Reading swaps in a nanobody against a Geobacteraceae DNA-binding protein

The target is a DNA-binding protein from Geobacteraceae, or possibly one domain of it.

Target sequence: MKPETVEWVDKADADLDTAKREVAIVESPNYDAVCFHSQQCAEKYLKAVMVEDGLRVPRIHDLEALLNLLTSQHPELQKVIHLARILSAMAVEVRYPGMTADEDDAEESVRAAVAIREVVRVVFGC

Starting nanobody, numbered sequentially along the chain: DVQLQESGGGLVQAGGSLRLSCAASGSLGIILRRGWWRQAPGKEREFVARINYQGLIKLADSVKGRFTISIDSAENTLALQMNRLKPEDTAVYYCFARGLLRYWGQGTQVTVSS

This is the structural model for those sequences.
Amino acid sequence: MKPETVEWVDKADADLDTAKREVAIVESPNYDAVCFHSQQCAEKYLKAVMVEDGLRVPRIHDLEALLNLLTSQHPELQKVIHLARILSAMAVEVRYPGMTADEDDAEESVRAAVAIREVVRVVFGC
Amino acid sequence: DVQLQESGGGLVQAGGSLRLSCAASGSLGIILRRGWWRQAPGKEREFVARINYQGLIKLADSVKGRFTISIDSAENTLALQMNRLKPEDTAVYYCFARGLLRYWGQGTQVTVSS
Repeated sequence: MKPETVEWVDKADADLDTAKREVAIVESPNYDAVCFHSQQCAEKYLKAVMVEDGLRVPRIHDLEALLNLLTSQHPELQKVIHLARILSAMAVEVRYPGMTADEDDAEESVRAAVAIREVVRVVFGC
Repeated sequence: DVQLQESGGGLVQAGGSLRLSCAASGSLGIILRRGWWRQAPGKEREFVARINYQGLIKLADSVKGRFTISIDSAENTLALQMNRLKPEDTAVYYCFARGLLRYWGQGTQVTVSS
């Protein structure tokens, strides 16, 4: 992997670590933050693929839009479209007043982020 | 405009069984999980059971071994099988769906007599 690609992966892994720590908190966890950092992990992994391919990294947060830019070169990424939609649905909720993530939202966001990461790691030959 | 409709509530003696069902009157779109909550008089609404889009099930500790949650995929209806019912299970039971938004049913009364 290129040095810049490694930096994107390291930042993505830091987001997932933050989400995993927060979801494990017993008293007053911030489930909105868990969903946010889970989505950020997936976003940064997809952007890491773009960097490794020599593409410009767009200012896009929509995971499905990012995947649509990558699936012609990396057809295995089709497998994670449903996970990207799940992460987006949960992350959209936390943008609006009166909509707060619950524990199930947070746990499923972490699972989806982990699953997306594993597929991207196959793309990198890990 | 989507509405959830519960059915199957009623009066039953302790030790008895009931089966609740929940149907949606429209398209929920993407559904992340569906479940049941209940509210006894003078108490806050409490979690009972849920099943997510992968089929993973959670049950409240108070109902484990007695309640079973399922989805009839042919009819896309949510069910709660309640066995060995106790007076403390007396509550209004609410169907719940989590998609992009949260959807709640109107509730169905379950009364367990001693």

All structures and binding outcomes here come from computation, not measurement.

The L56I+L100E mutant comes out level with the starting design in predicted affinity. In the binder's CDR2, L56 only grazes target R111, and isoleucine makes no lasting contact. In CDR3, position 100 trades packing on target A89 for packing on R85. Binder N52 loses its hydrogen bond to target E108 while I30 and L32 gain packing, so the changes may cancel. The starting design remains the baseline, the best design so far.

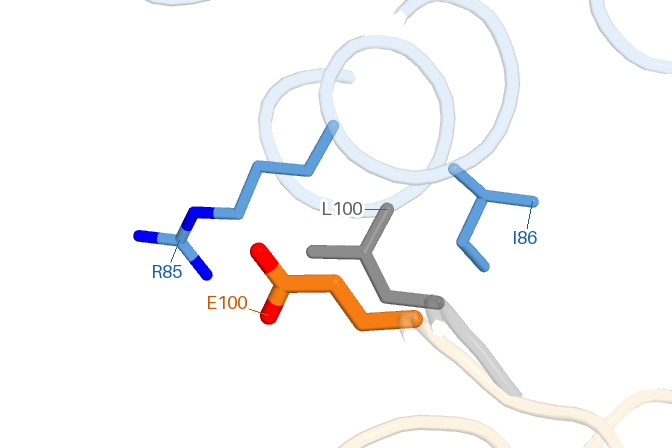
L100E near target R85 and I86, with the old binder laid onto the new pose, the old side chain gray, the new one orange and target residues blue. The close-ups each come from a single predicted structure, whose polar contacts are dashed; the text goes by what most predictions agree on, which may be fewer bonds.

L56I+R102Y is likely a setback. In the baseline, binder R102 in CDR3 forms a salt bridge with target D105 and a hydrogen bond to the backbone of T100. The mutant cannot be placed reliably on the target. Since the previous mutant tolerates L56I, the probable cause is tyrosine removing a positive charge beside an acidic residue.

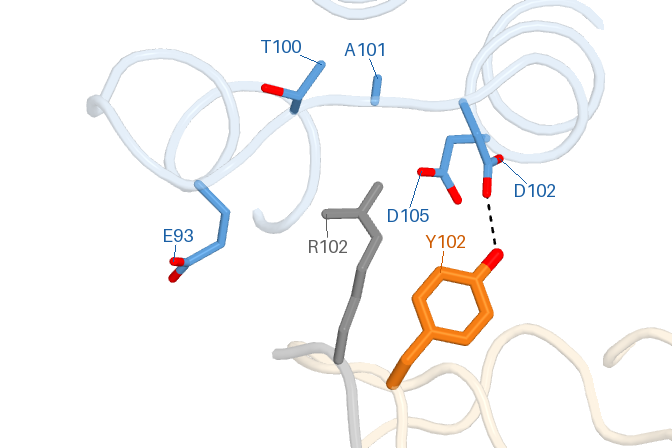
R102Y with target E93, T100, A101, D102 and D105.

Honestly, the R33W+Q54D mutant looks like an improvement in the predictions. In CDR1, binder R33 gives up salt bridges to target D102, D104, D105 and E108, but tryptophan packs on D104 and E108 and hydrogen-bonds to D105. In CDR2, Q54 only brushes target R111, and aspartate has no stable partner. Elsewhere, binder I30 and L32 gain packing and R50 pairs with target E107. These additions may offset the lost charge, though neither swap can take the credit alone. Both enter the baseline.

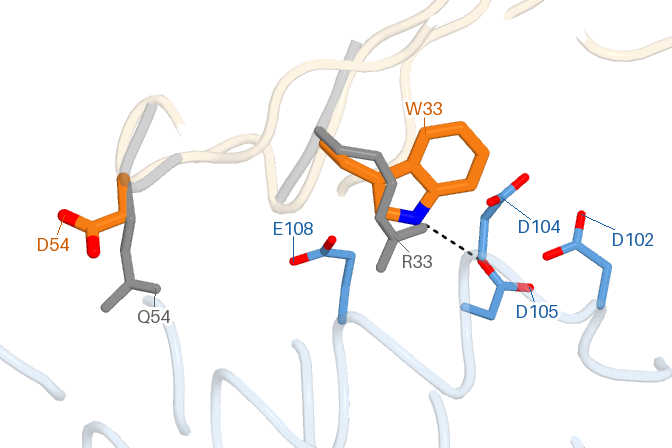
R33W+Q54D with target D102, D104, D105 and E108, the old binder laid onto the new pose.

It seems that the I30M+N52S mutant binds more strongly than the baseline, as modelled. Methionine in CDR1 packs on target H82 and I86, just as isoleucine does. In CDR2, serine keeps the asparagine's hydrogen bond to target E108 and adds one to R111. Binder D54 now forms a salt bridge with R111, although W33 loses its bond to target D105. The smaller serine may let the loop settle closer to R111. Both swaps carry forward.

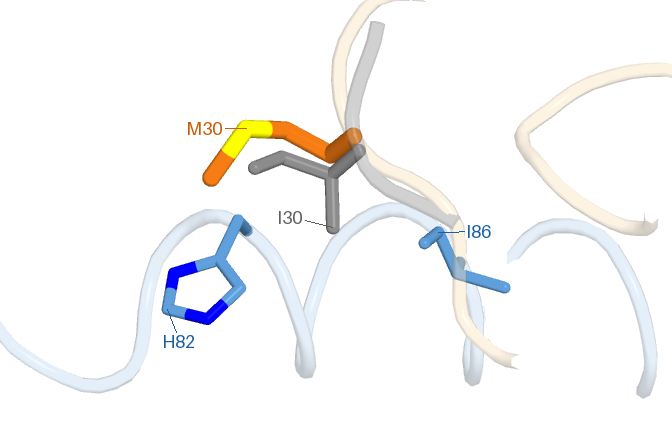
I30M with target H82 and I86.

Set against the baseline, the S52V+Y53S mutant is judged far worse in predicted binding. Valine lacks the hydroxyl that binder S52 offers to target E108 and R111, and serine lacks the ring that binder Y53 rests on target L83. No trustworthy pose emerges, and either loss could be responsible.

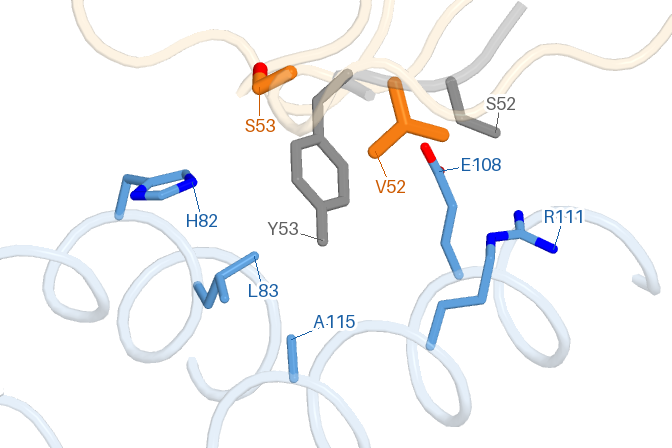
S52V+Y53S with target H82, L83, E108, R111 and A115.

If you make R98K+G99F, predicted binding drops sharply. Binder R98 in CDR3 pairs with target E93 and D105, while G99 sits at the edge of target I86. Lysine keeps the charge but is shorter and lacks arginine's broad bonding tip, and phenylalanine adds a ring where there may be no room. With no dependable pose, these explanations cannot be separated.

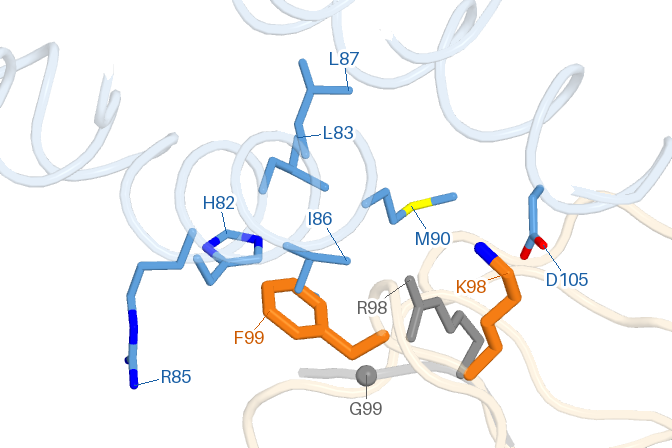
R98K+G99F laid onto the earlier design's pose, with target H82, L83, R85, I86, L87, M90 and D105.

L32I+S52A brings a large loss in predicted affinity. At binder position 32 in CDR1, isoleucine keeps leucine's packing on target I86, M90 and E108. Alanine at 52, however, cannot make the serine's hydrogen bonds and hardly reaches target E108 and R111. Binder W33, F47 and R50 also lose packing on target acidic residues. The missing hydroxyl is the likelier cause, perhaps because it helps seat the surrounding side chains.

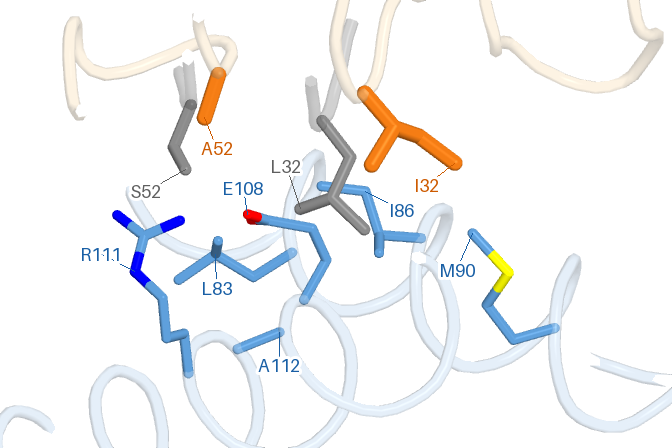
L32I+S52A with target L83, I86, M90, E108, R111 and A112.

S52Y+D54M is likely a major setback. In the baseline, binder S52 hydrogen-bonds to target E108 and R111, and D54 pairs with R111. Tyrosine has a hydroxyl, but on a ring that is probably too large for this spot, and methionine has no charge to offer. The mutant finds no convincing placement.

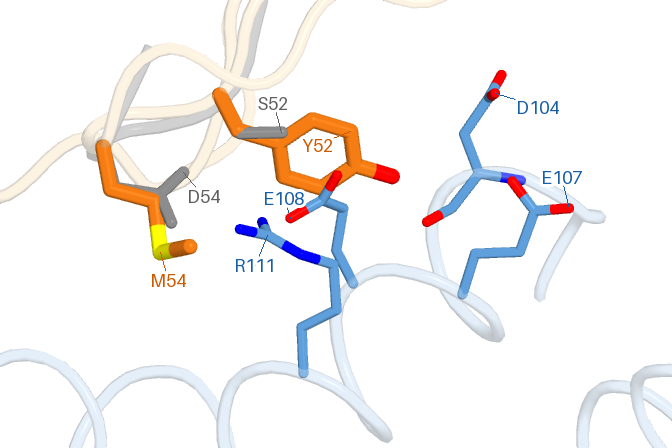
S52Y+D54M laid onto the earlier design's pose, with target D104, E107, E108 and R111.

Frankly, the S52N+D54W mutant looks like a wash in the predictions. Asparagine keeps the hydrogen bond to target E108 but not the one to R111. Tryptophan replaces the salt bridge to R111 with packing on L83 and R111, and other contacts shift in both directions. Binder position 54 can apparently do without its charge when packing takes over. The baseline keeps S52 and D54.

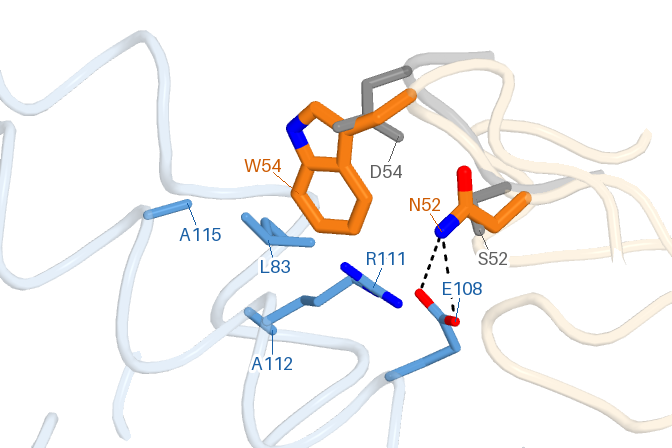
S52N+D54W with target L83, E108, R111, A112 and A115.

The L32V+W33R mutant appears to bind more strongly than the baseline in the computed comparison. Valine covers target I86, M90 and E108 as leucine does. The returning arginine keeps tryptophan's packing on target D104 and E108 and restores salt bridges to D102, D104, D105 and E108. Binder Y53 gains packing on target I86, M30 moves from H82 to R85, and F47 and R50 lose packing on D104. Charge pairing is a plausible reason for the gain, though valine may contribute. The earlier gain with W33 therefore need not mean that tryptophan is preferable. Both swaps join the baseline.

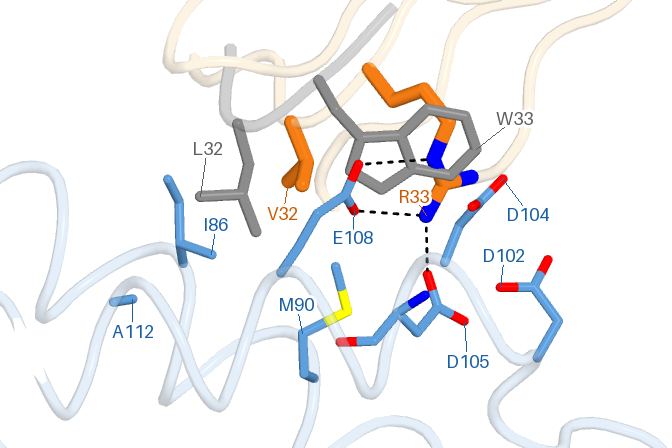
L32V+W33R with target I86, M90, D102, D104, D105, E108 and A112.

Compared with the baseline, V32I+L56I is judged equivalent in predicted binding. Isoleucine at binder position 32 stays on target I86 and M90 but leaves E108, and isoleucine at 56 packs on target R111 as leucine does. Both sites seem tolerant of similar hydrophobic side chains, which adds to the suspicion that S52A causes the loss in L32I+S52A. Neither swap is kept.

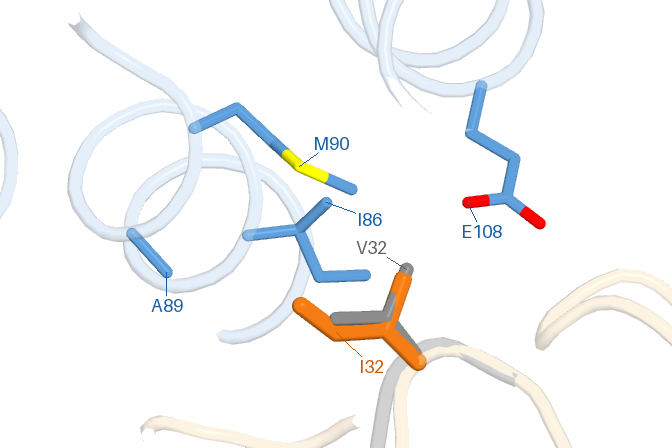
V32I with target I86, A89, M90 and E108.

Make Y53Q+R98P, and predicted binding falls steeply. Binder Y53 packs on target L83, I86 and E108 and hydrogen-bonds to the backbone of E108 and A112. Binder R98 lies against target M90 and pairs with E93 and D105. Glutamine removes the ring, while proline removes the charge and may bend CDR3. No reliable pose remains to show which matters more.

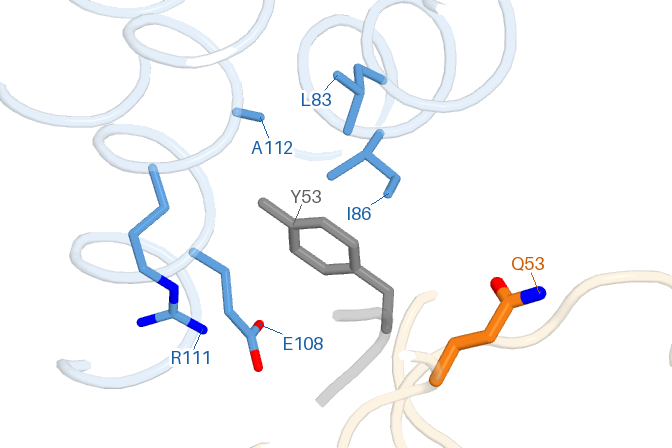
Y53Q laid onto the earlier design's pose, with target L83, I86, E108, R111 and A112.

R33V+R50M gives a large loss in predicted affinity. Binder R33 faces the target's acidic cluster, and R50 in CDR2 pairs with target D104, though it also lies near the like-charged R111. Methionine would relieve that repulsion, but together the swaps put uncharged, greasy side chains against carboxylates. That mismatch probably explains why the mutant has no credible pose.

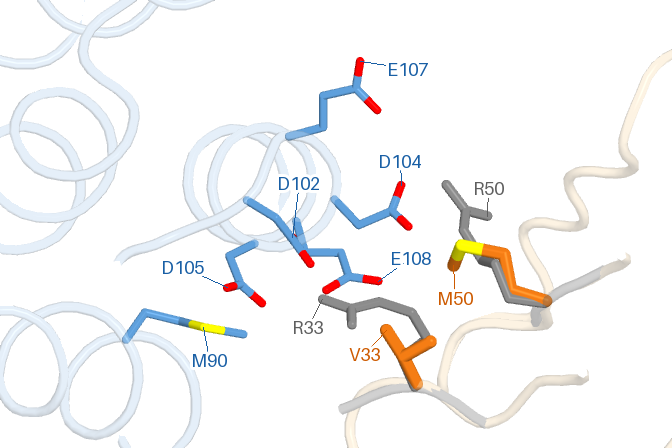
R33V+R50M laid onto the earlier design's pose, with target M90, D102, D104, D105, E107 and E108.

Y53R+L100E is likely a severe setback. Arginine at binder position 53 holds none of the tyrosine's contacts, and binder S52 and V32 lose their hydrogen bond to target E108 and packing on M90, respectively. Glutamate at 100 leaves target A89 and forms a salt bridge with R85, which evidently does not compensate. Since the first mutant tolerates L100E, the likelier problem is replacing a ring with a charge beside hydrophobic target L83 and I86.

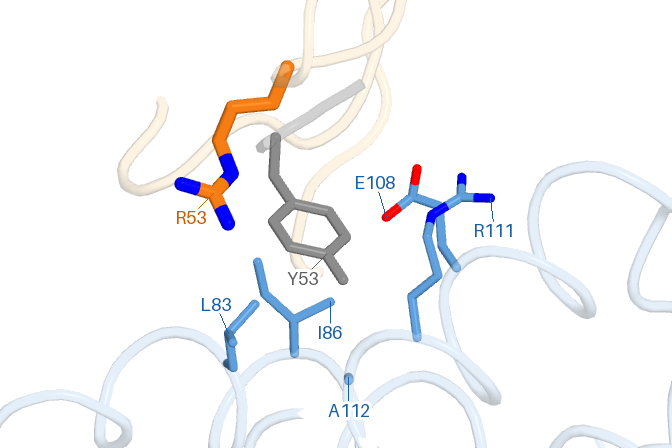
Y53R with target L83, I86, E108, R111 and A112.

In truth, the Y53F+L100I mutant looks like a draw in the predictions. Phenylalanine loses the tyrosine's backbone hydrogen bonds but packs on target L83, I86, E108 and A112. Isoleucine at binder position 100 only skims target A89 and E93. Taken with the serine, glutamine and arginine mutants, this suggests that the ring at 53 matters more than its hydroxyl. The baseline is unchanged.

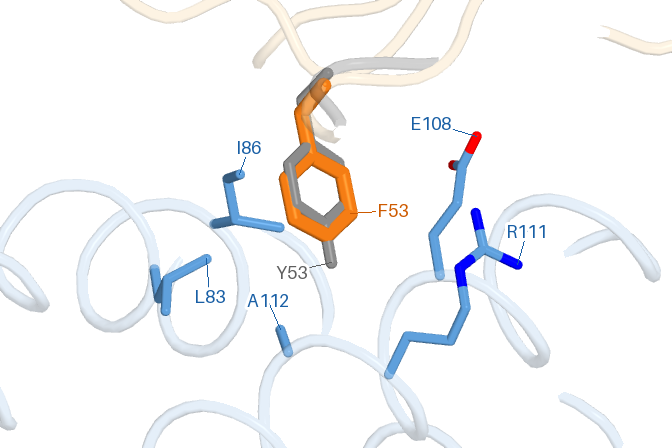
Y53F with target L83, I86, E108, R111 and A112.

As modelled, the R33N+D54K mutant seems to bind far less strongly than the baseline. Asparagine at binder position 33 has neither arginine's charge nor tryptophan's broad surface for the acidic cluster. Lysine at 54 turns a salt bridge with target R111 into a potential repulsion. The pose is too uncertain to assign the loss to either swap.

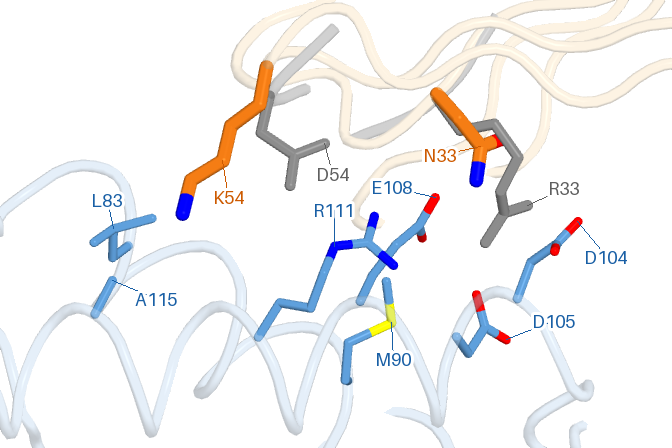
R33N+D54K laid onto the earlier design's pose, with target L83, M90, D104, D105, E108, R111 and A115.

Weighed against the baseline, R33V+R102Y is judged much worse in predicted binding. Binder R33 and R102 both pair with target D105, and R102 also reaches E93. Neither replacement can form a salt bridge, and the mutant has no well-defined pose. Each swap also appears in an earlier losing mutant, consistent with this surface favoring positive charge.

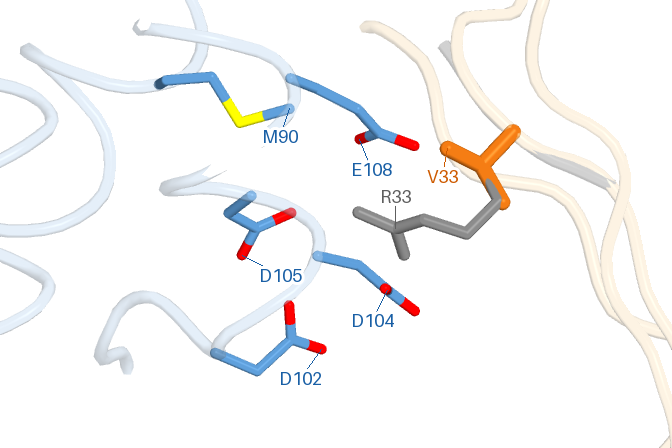
R33V laid onto the earlier design's pose, with target M90, D102, D104, D105 and E108.

The best design overall is the baseline reached with L32V+W33R. It differs from the start by I30M+L32V+N52S+Q54D, has a confidently modelled interface and is predicted to bind far better.

Final sequence: DVQLQESGGGLVQAGGSLRLSCAASGSLGMIVRRGWWRQAPGKEREFVARISYDGLIKLADSVKGRFTISIDSAENTLALQMNRLKPEDTAVYYCFARGLLRYWGQGTQVTVSS

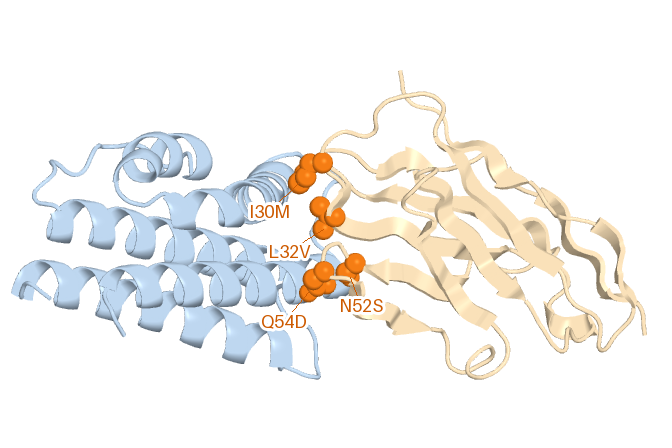
The whole final complex, with the target pale blue, the binder pale orange and side chains that differ from the start as orange spheres.

The predictions favor a binder that brings positive charge to the target's acidic, largely helical surface. Arginine at binder position 33 meets target D102, D104, D105 and E108, and arginines at 98 and 102 meet E93 and D105. Binder R50 and K58 add pairing with target D104, and K58 with E107. Tryptophan can serve at 33, but mutants with valine or asparagine there fare badly, as do all those that replace R50, R98 or R102, always alongside a second swap.

On the neighboring hydrophobic patch of target L83, I86 and M90, the predictions favor an aromatic ring at binder position 53 and aliphatic side chains at 30 and 32. Position 52 is best served by a small hydrogen-bonding residue facing target E108, either serine or asparagine. Position 54 can meet target R111 with aspartate's charge or tryptophan's packing, and positions 56 and 100 tolerate the swaps tried. The predictions argue against stripping charge from the arginine sites, losing the ring at 53 or putting a nonpolar or bulky residue at 52, and more tentatively against bulk at 99 or positive charge at 54.